# Fitting an antibody to a helical face of GlcE

How does an antibody grip a surface that offers so little to hold? Our site, on glycolate oxidase subunit GlcE from Alphaproteobacteria, was mostly helical, with alanines and other nonpolar residues among a few acidic side chains. A binder had to cover the former while accommodating the latter.

The target: MKHAGPAALDALAPLLEAIRARPGLTERKPGVFYRKHQAWLHFHEDPAGLFADLKVEGDWKRFDVTDAAGGVALVACLDAEIGA

The starting antibody Fv: VH: QVQLVESGGGLVKPGGSLRLSCAASGFTFSDSWMTWIRQAPGQGLEWVSYISKGSTVIYYADSVKGRFTISRDNAKNSLFLQMNSLRVEDTAVYYCARNGSGSPFPVWGQGTTVTVSS VL: DIQMTQSPSSLSASVGDRVTITCRASQSILDFLNWYQQKPGKAPKLLIYAASKLQSGVPSRFSGSGSGTDFTLTISSLQPEDFATYYCQQSVFQPPYTFGQGTRLEIK

The predicted pose of the binder on its target:
Amino acid sequence: MKHAGPAALDALAPLLEAIRARPGLTERKPGVFYRKHQAWLHFHEDPAGLFADLKVEGDWKRFDVTDAAGGVALVACLDAEIGA
Amino acid sequence: QVQLVESGGGLVKPGGSLRLSCAASGFTFSDSWMTWIRQAPGQGLEWVSYISKGSTVIYYADSVKGRFTISRDNAKNSLFLQMNSLRVEDTAVYYCARNGSGSPFPVWGQGTTVTVSS
Amino acid sequence: DIQMTQSPSSLSASVGDRVTITCRASQSILDFLNWYQQKPGKAPKLLIYAASKLQSGVPSRFSGSGSGTDFTLTISSLQPEDFATYYCQQSVFQPPYTFGQGTRLEIK
């Protein structure tokens, strides 16, 4: 599993647009987000699919974001973390 | 003025082929994802295919996968749909649409009619 | 695929009536729900995007609400030019971006 490349980031563009609309995030490079000056969300690609790693209560949680249901789960979790 | 104009529709026998074109003007075509949507006579809207601005992301509805090919020429502000192995159920008005942010379709062409009949 | 179900399939109403049309998604689509109006022989026209945001140039009598799986389009005072078929469409992240089956609105 490696960091998402340009083609994978293009495929994730609708999800990335939704994430970029959230407050308090800094995208230091494509698909890599910081919150409160710490690495917080980034994306990976693999032959098995597309994945996001989000920092939840100090630990990394992995989401399979290959399909819409996974993207919805990620954004719901992300919104709960921002709102908490 | 933002405009999309489809062409290339017509009457074709089952198993035949058609190539649809969509000419874009009034916006930066190369910055937009583009979509084909169709509507069979008396029926609802069916999403068919989309293509990213650099053609690196392409998806097809299951009903057309393997038979239709979406493409674009950004230098000519043109979107295409190559339709092969046509079936009677492909009979529809085909619309070209520009994707907006979050993928609503704020701009549609007026459509081109494809009739697949013996 | 995410299935979009509209209700009712058709309705008749009088000028001045308040009309509501509902749309249900088979799974959560957050607020990625769009509404279109289509008149006979014409391309669809975007009315509402992001569940509740009014597209530029659309009369303020149109409004949208909902999130998750249940959404509503409301016309607060029906006008004669509102005779049309209305479609919802989900655009959550990954295709296919599916449409509801449509609601035909007839003016009495």
């Amino acid at each position: 599993m490696k960091h998402a490349g340009p083609a994978a980031l293009d495929a994730l563009a609708p999800l990335l647009e939704a994430i970029r609309a959230r407050p308090g995030l800094t995208e230091r490079k494509p698909g890599v987000f910081y919150r409160k000056h710490q690495a917080w969300l980034h994306f990976h690609e693999d032959p098995a699919g597309l994945f996001a790693d989000l920092k939840v209560e100090g630990d990394w949680k992995r989401f399979d974001v290959t399909d819409a249901a996974g993207g919805v789960a990620l954004v719901a979790c992300l919104d709960a973390e921002i709102g908490a | 003025q933002v405009q999309l104009v489809e062409s290339g529709g017509g009457l074709v026998k089952p198993g035949g082929s058609l190539r649809l074109s969509c000419a874009a003007s009034g916006f930066t075509f190369s910055d937009s994802w583009m979509t084909w949507i169709r509507q069979a006579p008396g029926q609802g809207l069916e999403w068919v295919s989309y293509i990213s601005k650099g053609s690196t992301v392409i998806y097809y509805a299951d009903s057309v996968k393997g038979r239709f090919t979406i493409s674009r020429d950004n230098a000519k502000n043109s979107l295409f749909l190559q339709m092969n192995s046509l079936r009677v159920e492909d009979t529809a008005v085909y619309y070209c649409a520009r994707n907006g942010s979050g993928s609503p379709f704020p701009v549609w062409g007026q459509g081109t009619t494809v009739t697949v009949s013996s | 695929d995410i299935q979009m179900t509209q209700s009712p399939s058709s309705l008749s109403a009088s000028v001045g009536d308040r009309v509501t049309i509902t749309c249900r998604a088979s799974q959560s689509i957050l607020d990625f729900l769009n509404w279109y109006q289509q008149k006979p022989g014409k391309a669809p026209k975007l009315l509402i995007y992001a569940a509740s945001k009014l597209q530029s140039g659309v009369p303020s009598r149109f409004s949208g609400s909902g999130s998750g799986t249940d959404f509503t389009l409301t016309i607060s005072s029906l006008q004669p030019e509102d005779f049309a078929t209305y479609y919802c469409q989900q655009s959550v992240f990954q295709p296919p971006y599916t449409f509801g089956q449509g609601t035909r609105l007839e003016i009495k």

Every structure and outcome here was computed, and none was tested experimentally. H: and L: mark the antibody's heavy and light chains, each numbered sequentially, and unprefixed residues belong to the target. Each mutant was made from, and compared with, the best design so far, which I will call the template.

## 1. H:Ser52 to Tyr

With H:Ser52 mutated to Tyr, the mutant was predicted to bind far tighter than the template. This CDR-H2 serine had made no steady contact, whereas tyrosine lay against Asp10 and Ala13, probably covering surface that serine could not reach. H:Trp33 traded Asp10 for Pro14, and L:Gln94 lost its packing against Ala68. This became the template.

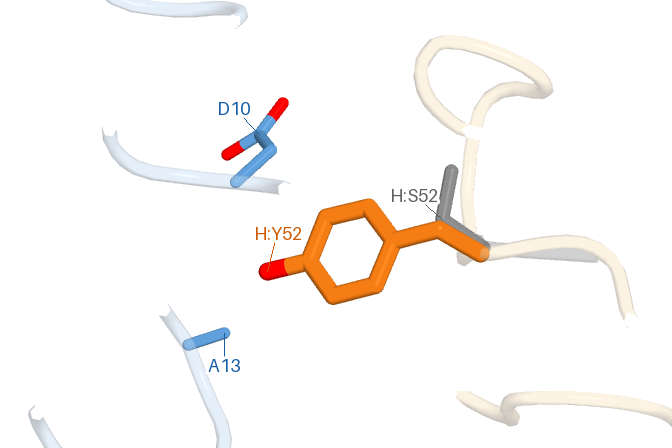
H:Ser52 to Tyr beside Asp10 and Ala13, with the old side chain gray, the new one orange and target residues blue. Here and below, any dashes link polar atoms that lie close in one sampled model; the description keeps to bonds found in a majority of the models.

## 2. H:Tyr52 to Ser and L:Gln94 to Leu

With H:Tyr52 to Ser and L:Gln94 to Leu included, the binder was expected to fall far short of the template. No reliable pose emerged. Glutamine, in CDR-L3, had only grazed Ala11, Leu12 and Val65 through Ala68. Giving up the tyrosine could explain much of the loss, leaving leucine's share uncertain.

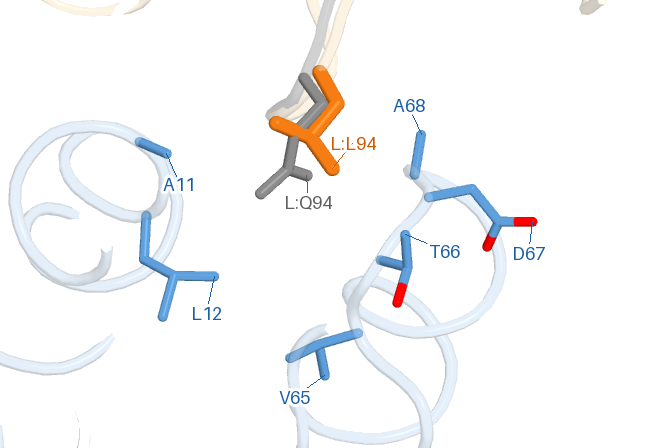
L:Gln94 to Leu, with Ala11, Leu12 and Val65 through Ala68.

## 3. H:Tyr52 to Ser and H:Pro104 to Asp

Pairing H:Tyr52 to Ser with H:Pro104 to Asp gave a large loss in predicted affinity. Serine only brushed Asp10, H:Trp33 left Ala13 and Pro14, and H:Ser101 lost a hydrogen bond to Glu17. Neither residue at H:104, in CDR-H3, touched the target steadily, so any effect there was probably indirect.

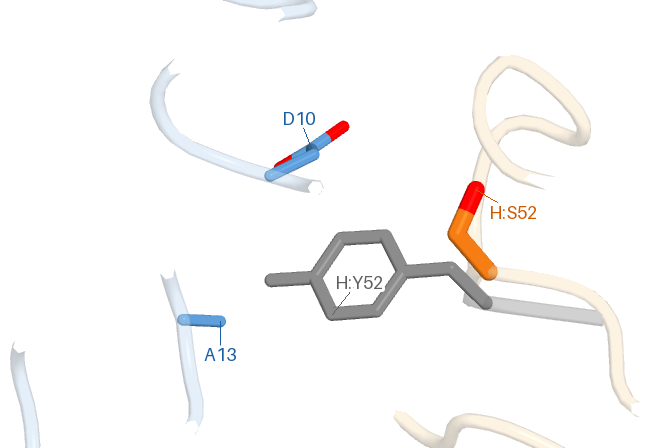
H:Tyr52 to Ser, with Asp10 and Ala13.

## 4. L:Ser28 to Arg

The binder bearing L:Ser28 to Arg performed about like the template in the predictions. Arginine packed against Val72, which this CDR-L1 serine had just grazed, but the added contact brought no evident benefit. The template stayed.

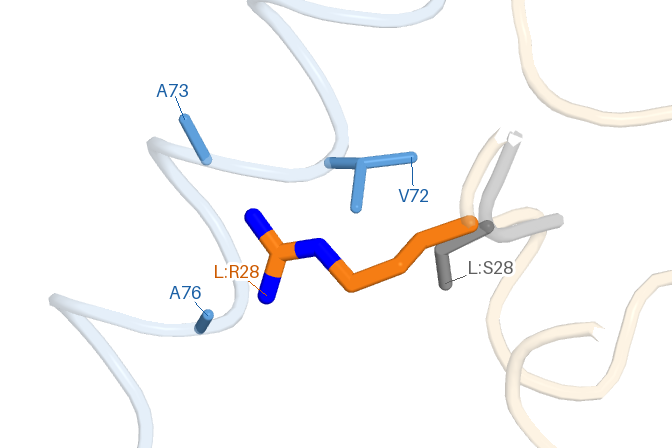
L:Ser28 to Arg, with Val72, Ala73 and Ala76.

## 5. H:Tyr52 to Arg

So what about H:Tyr52 to Arg? It was predicted to bind far more weakly. Arginine hydrogen-bonded to the backbone of Asp10, rather than pairing with its carboxylate, and packed against Ala11 and Pro14. I infer that a flexible, charged chain was a poor substitute for a flat ring over Asp10 and Ala13.

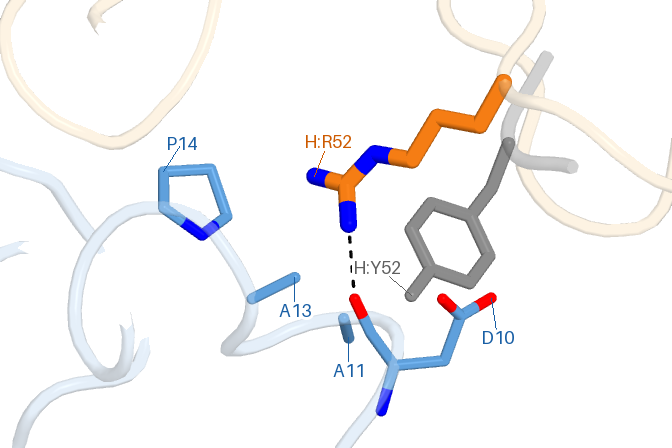
H:Tyr52 to Arg, with Asp10, Ala11, Ala13 and Pro14.

## 6. H:Val57 to Tyr

Carrying H:Val57 to Tyr, the binder was expected to underperform the template. Valine, in CDR-H2, had sat against Asp10 and Ala11. Tyrosine kept Ala11 but exchanged Asp10 for Ala7 and Ala8, while H:Thr56 also reached Ala7. The bulkier ring may have shifted the loop's fit.

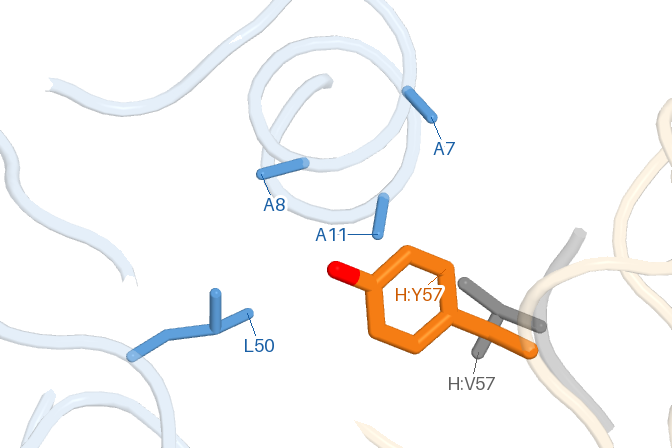
H:Val57 to Tyr, with Ala7, Ala8, Ala11 and Leu50, the old binder overlaid on the new pose.

## 7. H:Tyr52 to Gly

H:Tyr52 to Gly brought a steep drop in predicted affinity. Glycine made no steady contact, and H:Trp33 lost Pro14. The tyrosine ring apparently both covered the helix and supported its neighbor.

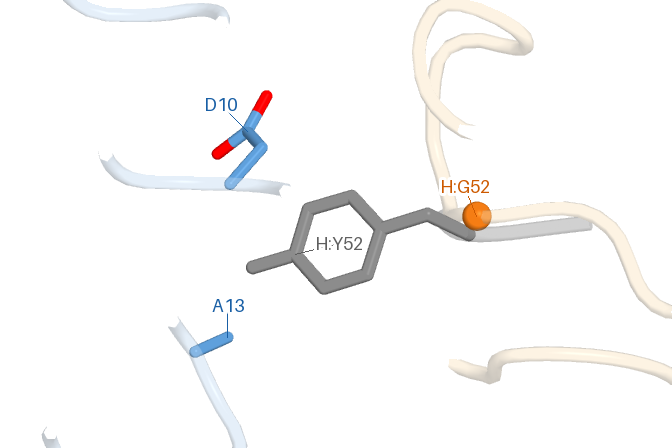
H:Tyr52 to Gly, with Asp10 and Ala13.

## 8. L:Phe93 to Ser

The binder bearing L:Phe93 to Ser fared far worse than the template in the predictions. It had no dependable pose. This CDR-L3 phenylalanine had nestled among Leu15, Ala18, Gly71, Val72 and Val75, bridging two helices. A small, polar serine presumably could not fill that nonpolar patch.

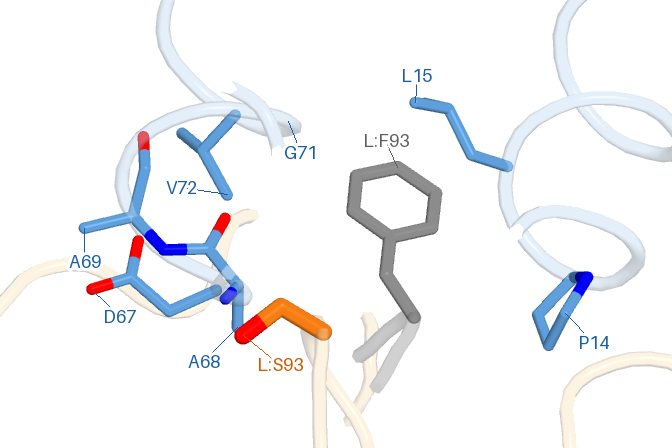
L:Phe93 to Ser, overlaid on the template's pose, with Pro14, Leu15, Asp67, Ala68, Ala69, Gly71 and Val72.

## 9. L:Phe93 to Gly

The L:Phe93 to Gly mutant was predicted to bind much more weakly. Again the pose was uncertain. Since glycine adds no hydroxyl, the likelier problem in both mutants was the missing ring.

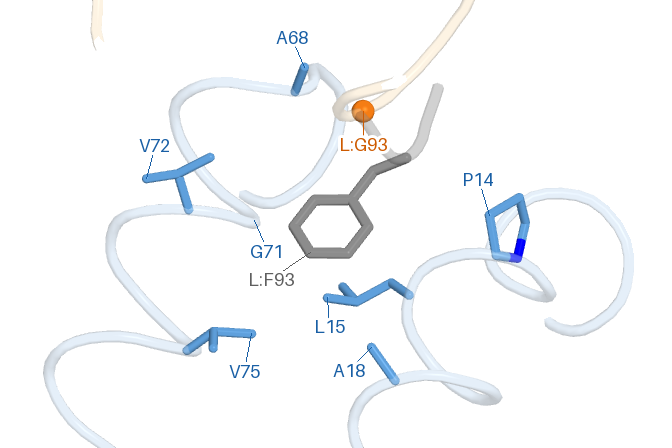
L:Phe93 to Gly, overlaid on the template's pose, with Pro14, Leu15, Ala18, Ala68, Gly71, Val72 and Val75.

## 10. H:Ser101 to Asn

With H:Ser101 to Asn, the binder was expected to trail the template. This CDR-H3 serine had hydrogen-bonded to Glu17, which asparagine merely skimmed. An amide can donate hydrogen bonds too, but its geometry seemingly did not suit this spot.

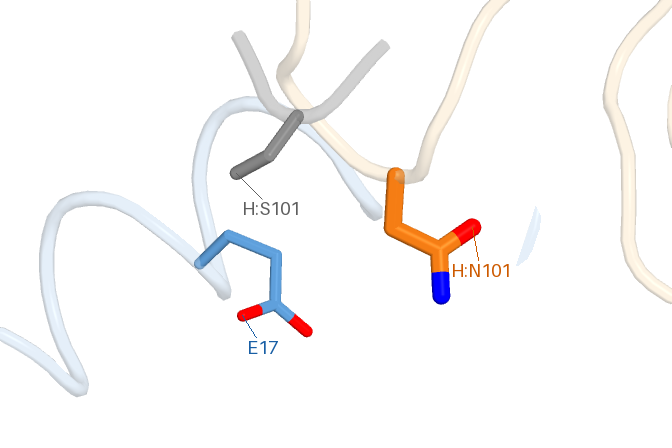
H:Ser101 to Asn, with Glu17, the old binder overlaid on the new pose.

## 11. L:Tyr97 to Phe

L:Tyr97 to Phe lowered predicted affinity. The CDR-L3 tyrosine's faint contact with Pro14 disappeared, although L:Gln94 gained packing against Ala68. The hydroxyl may have helped position the ring, but these contacts did not settle the cause.

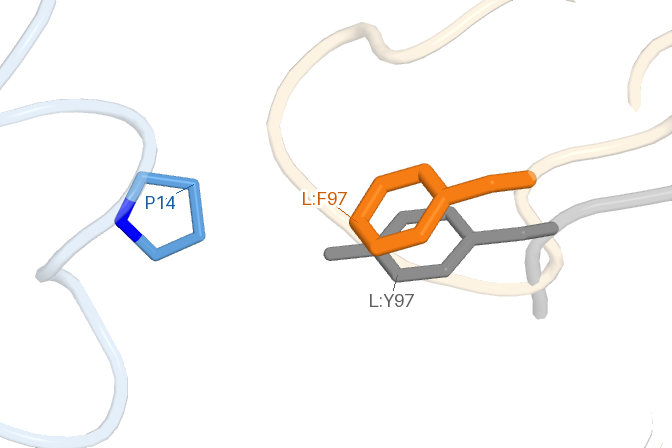
L:Tyr97 to Phe, with Pro14.

## 12. H:Tyr59 to Trp and H:Ser101 to Thr

The binder bearing H:Tyr59 to Trp and H:Ser101 to Thr underperformed the template in the predictions. Tryptophan, in CDR-H2, lost tyrosine's light touch on Ala11. Threonine kept a hydroxyl yet lost the hydrogen bond to Glu17. Either mutation could have been responsible.

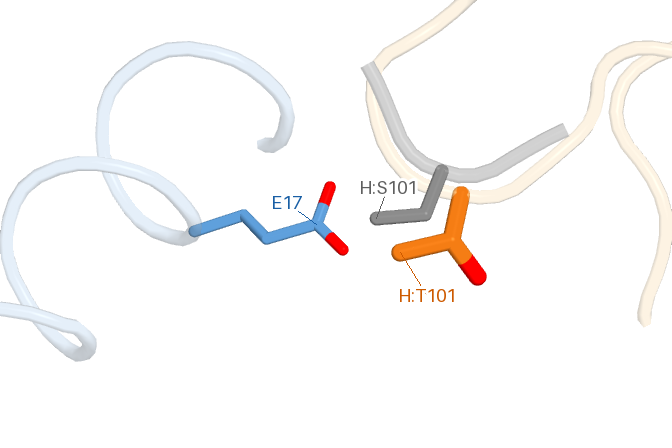
H:Ser101 to Thr, with Glu17.

## 13. H:Tyr59 to Pro

The H:Tyr59 to Pro mutant was predicted to bind more weakly. Besides the touch on Ala11, both H:Thr56's hydrogen bond to Asp10 and H:Val57's packing against it vanished. Proline constrains the backbone and may have distorted CDR-H2.

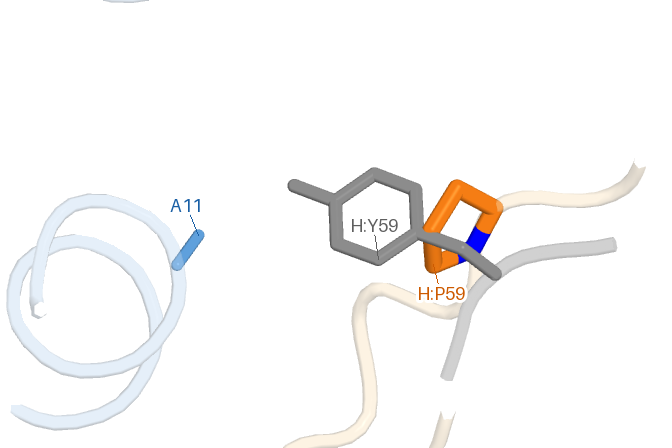
H:Tyr59 to Pro, with Ala11.

## 14. L:Val92 to Leu

With L:Val92 to Leu, the binder was expected to lag far behind the template. No trustworthy pose was found. Valine had only brushed Ala68 and Val72, too little to explain this. Perhaps its compact, branched shape helped position neighboring L:Phe93.

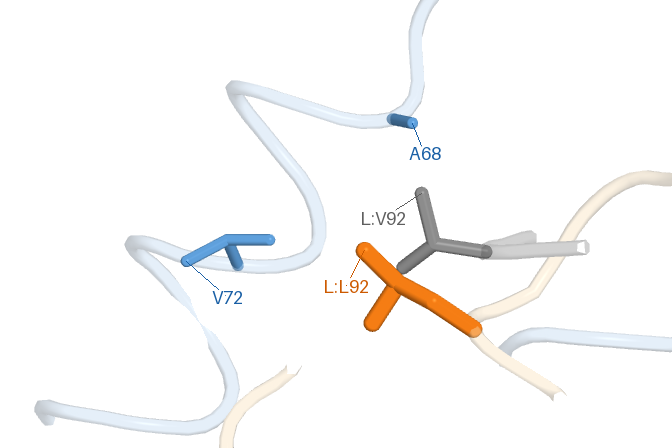
L:Val92 to Leu, with Ala68 and Val72.

## 15. H:Gly54 to Ser and L:Tyr97 to Trp

Together, H:Gly54 to Ser and L:Tyr97 to Trp raised predicted affinity. Serine, in CDR-H2, grazed Asp10 where glycine had made no steady contact, and tryptophan brushed Pro14 as tyrosine had. Such faint contacts explained little, and neither mutation could be credited alone. Both entered the template.

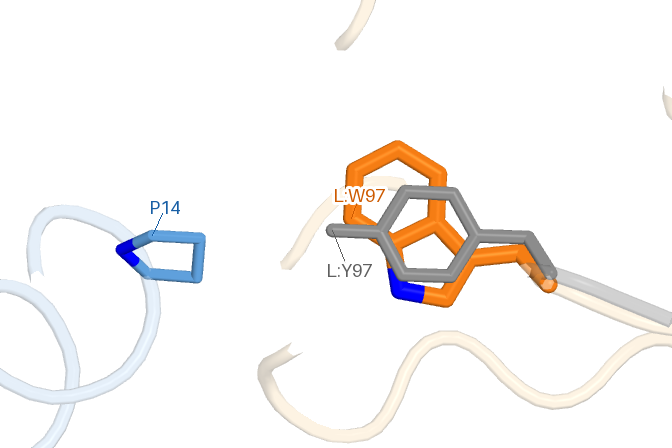
L:Tyr97 to Trp, with Pro14.

## 16. H:Tyr52 to Lys and L:Val92 to Glu

The binder bearing H:Tyr52 to Lys and L:Val92 to Glu did far worse than the template in the predictions. It lacked a credible pose. Charges replaced both the ring over Asp10 and Ala13 and the valine near Ala68 and Val72. Each position had already proved sensitive, so blame could not be divided.

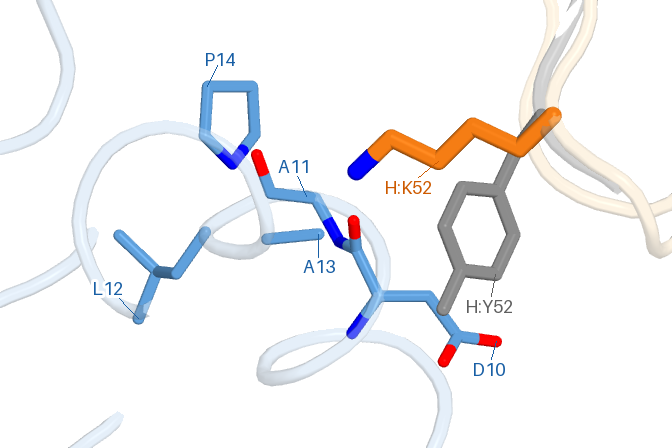
H:Tyr52 to Lys, overlaid on the template's pose, with Asp10 through Pro14.

## 17. L:Gln94 to Thr

The L:Gln94 to Thr mutant was predicted to bind tighter than the template. Glutamine had packed against Asp67, while threonine met both Asp67 and Ala68, and H:Thr56 gained packing against Asp10. A shorter, branched side chain probably sat more snugly where the target's loop entered a helix. The mutation was kept.

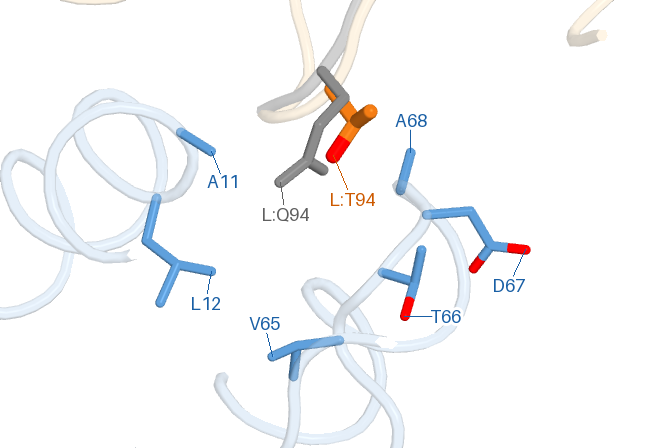
L:Gln94 to Thr, with Ala11, Leu12 and Val65 through Ala68.

## What the target wanted

The best design carried H:Ser52 to Tyr, H:Gly54 to Ser, L:Gln94 to Thr and L:Tyr97 to Trp. It had a confidently modelled interface and was predicted to bind far better than the start.

Its sequence: VH: QVQLVESGGGLVKPGGSLRLSCAASGFTFSDSWMTWIRQAPGQGLEWVSYIYKSSTVIYYADSVKGRFTISRDNAKNSLFLQMNSLRVEDTAVYYCARNGSGSPFPVWGQGTTVTVSS VL: DIQMTQSPSSLSASVGDRVTITCRASQSILDFLNWYQQKPGKAPKLLIYAASKLQSGVPSRFSGSGSGTDFTLTISSLQPEDFATYYCQQSVFTPPWTFGQGTRLEIK

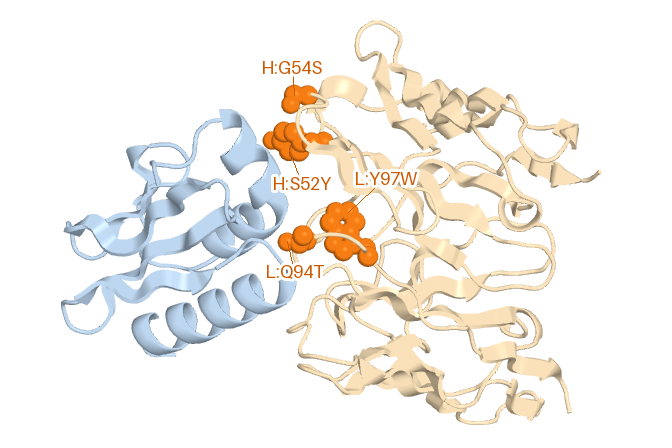
The final complex, with the target pale blue, the binder pale orange and side chains that differ from the start as orange spheres.

The predictions favored aromatic rings on two patches: H:Tyr52 over Asp10 and Ala13, with H:Trp33 alongside on Ala13 and Pro14, and L:Phe93 between the helices, with L:Leu30 also covering Val72 and Val75. Around these, they favored compact side chains: H:Val57 against Asp10 and Ala11, L:Thr94 against Asp67 and Ala68, and valine at L:92. Neutral hydrogen-bond donors served the acids, with H:Thr56 meeting Asp10, and H:Ser101 and the backbone of H:Gly102 meeting Glu17. H:Ser54 and L:Trp97 were supported only as a pair.

They argued against shrinking either H:Tyr52 or L:Phe93, putting a positive charge at H:52, enlarging H:Val57, L:Val92 or H:Ser101, and introducing proline at H:59 or phenylalanine at L:97. On this shallow surface, the predictions favored a close fit over simply adding contacts.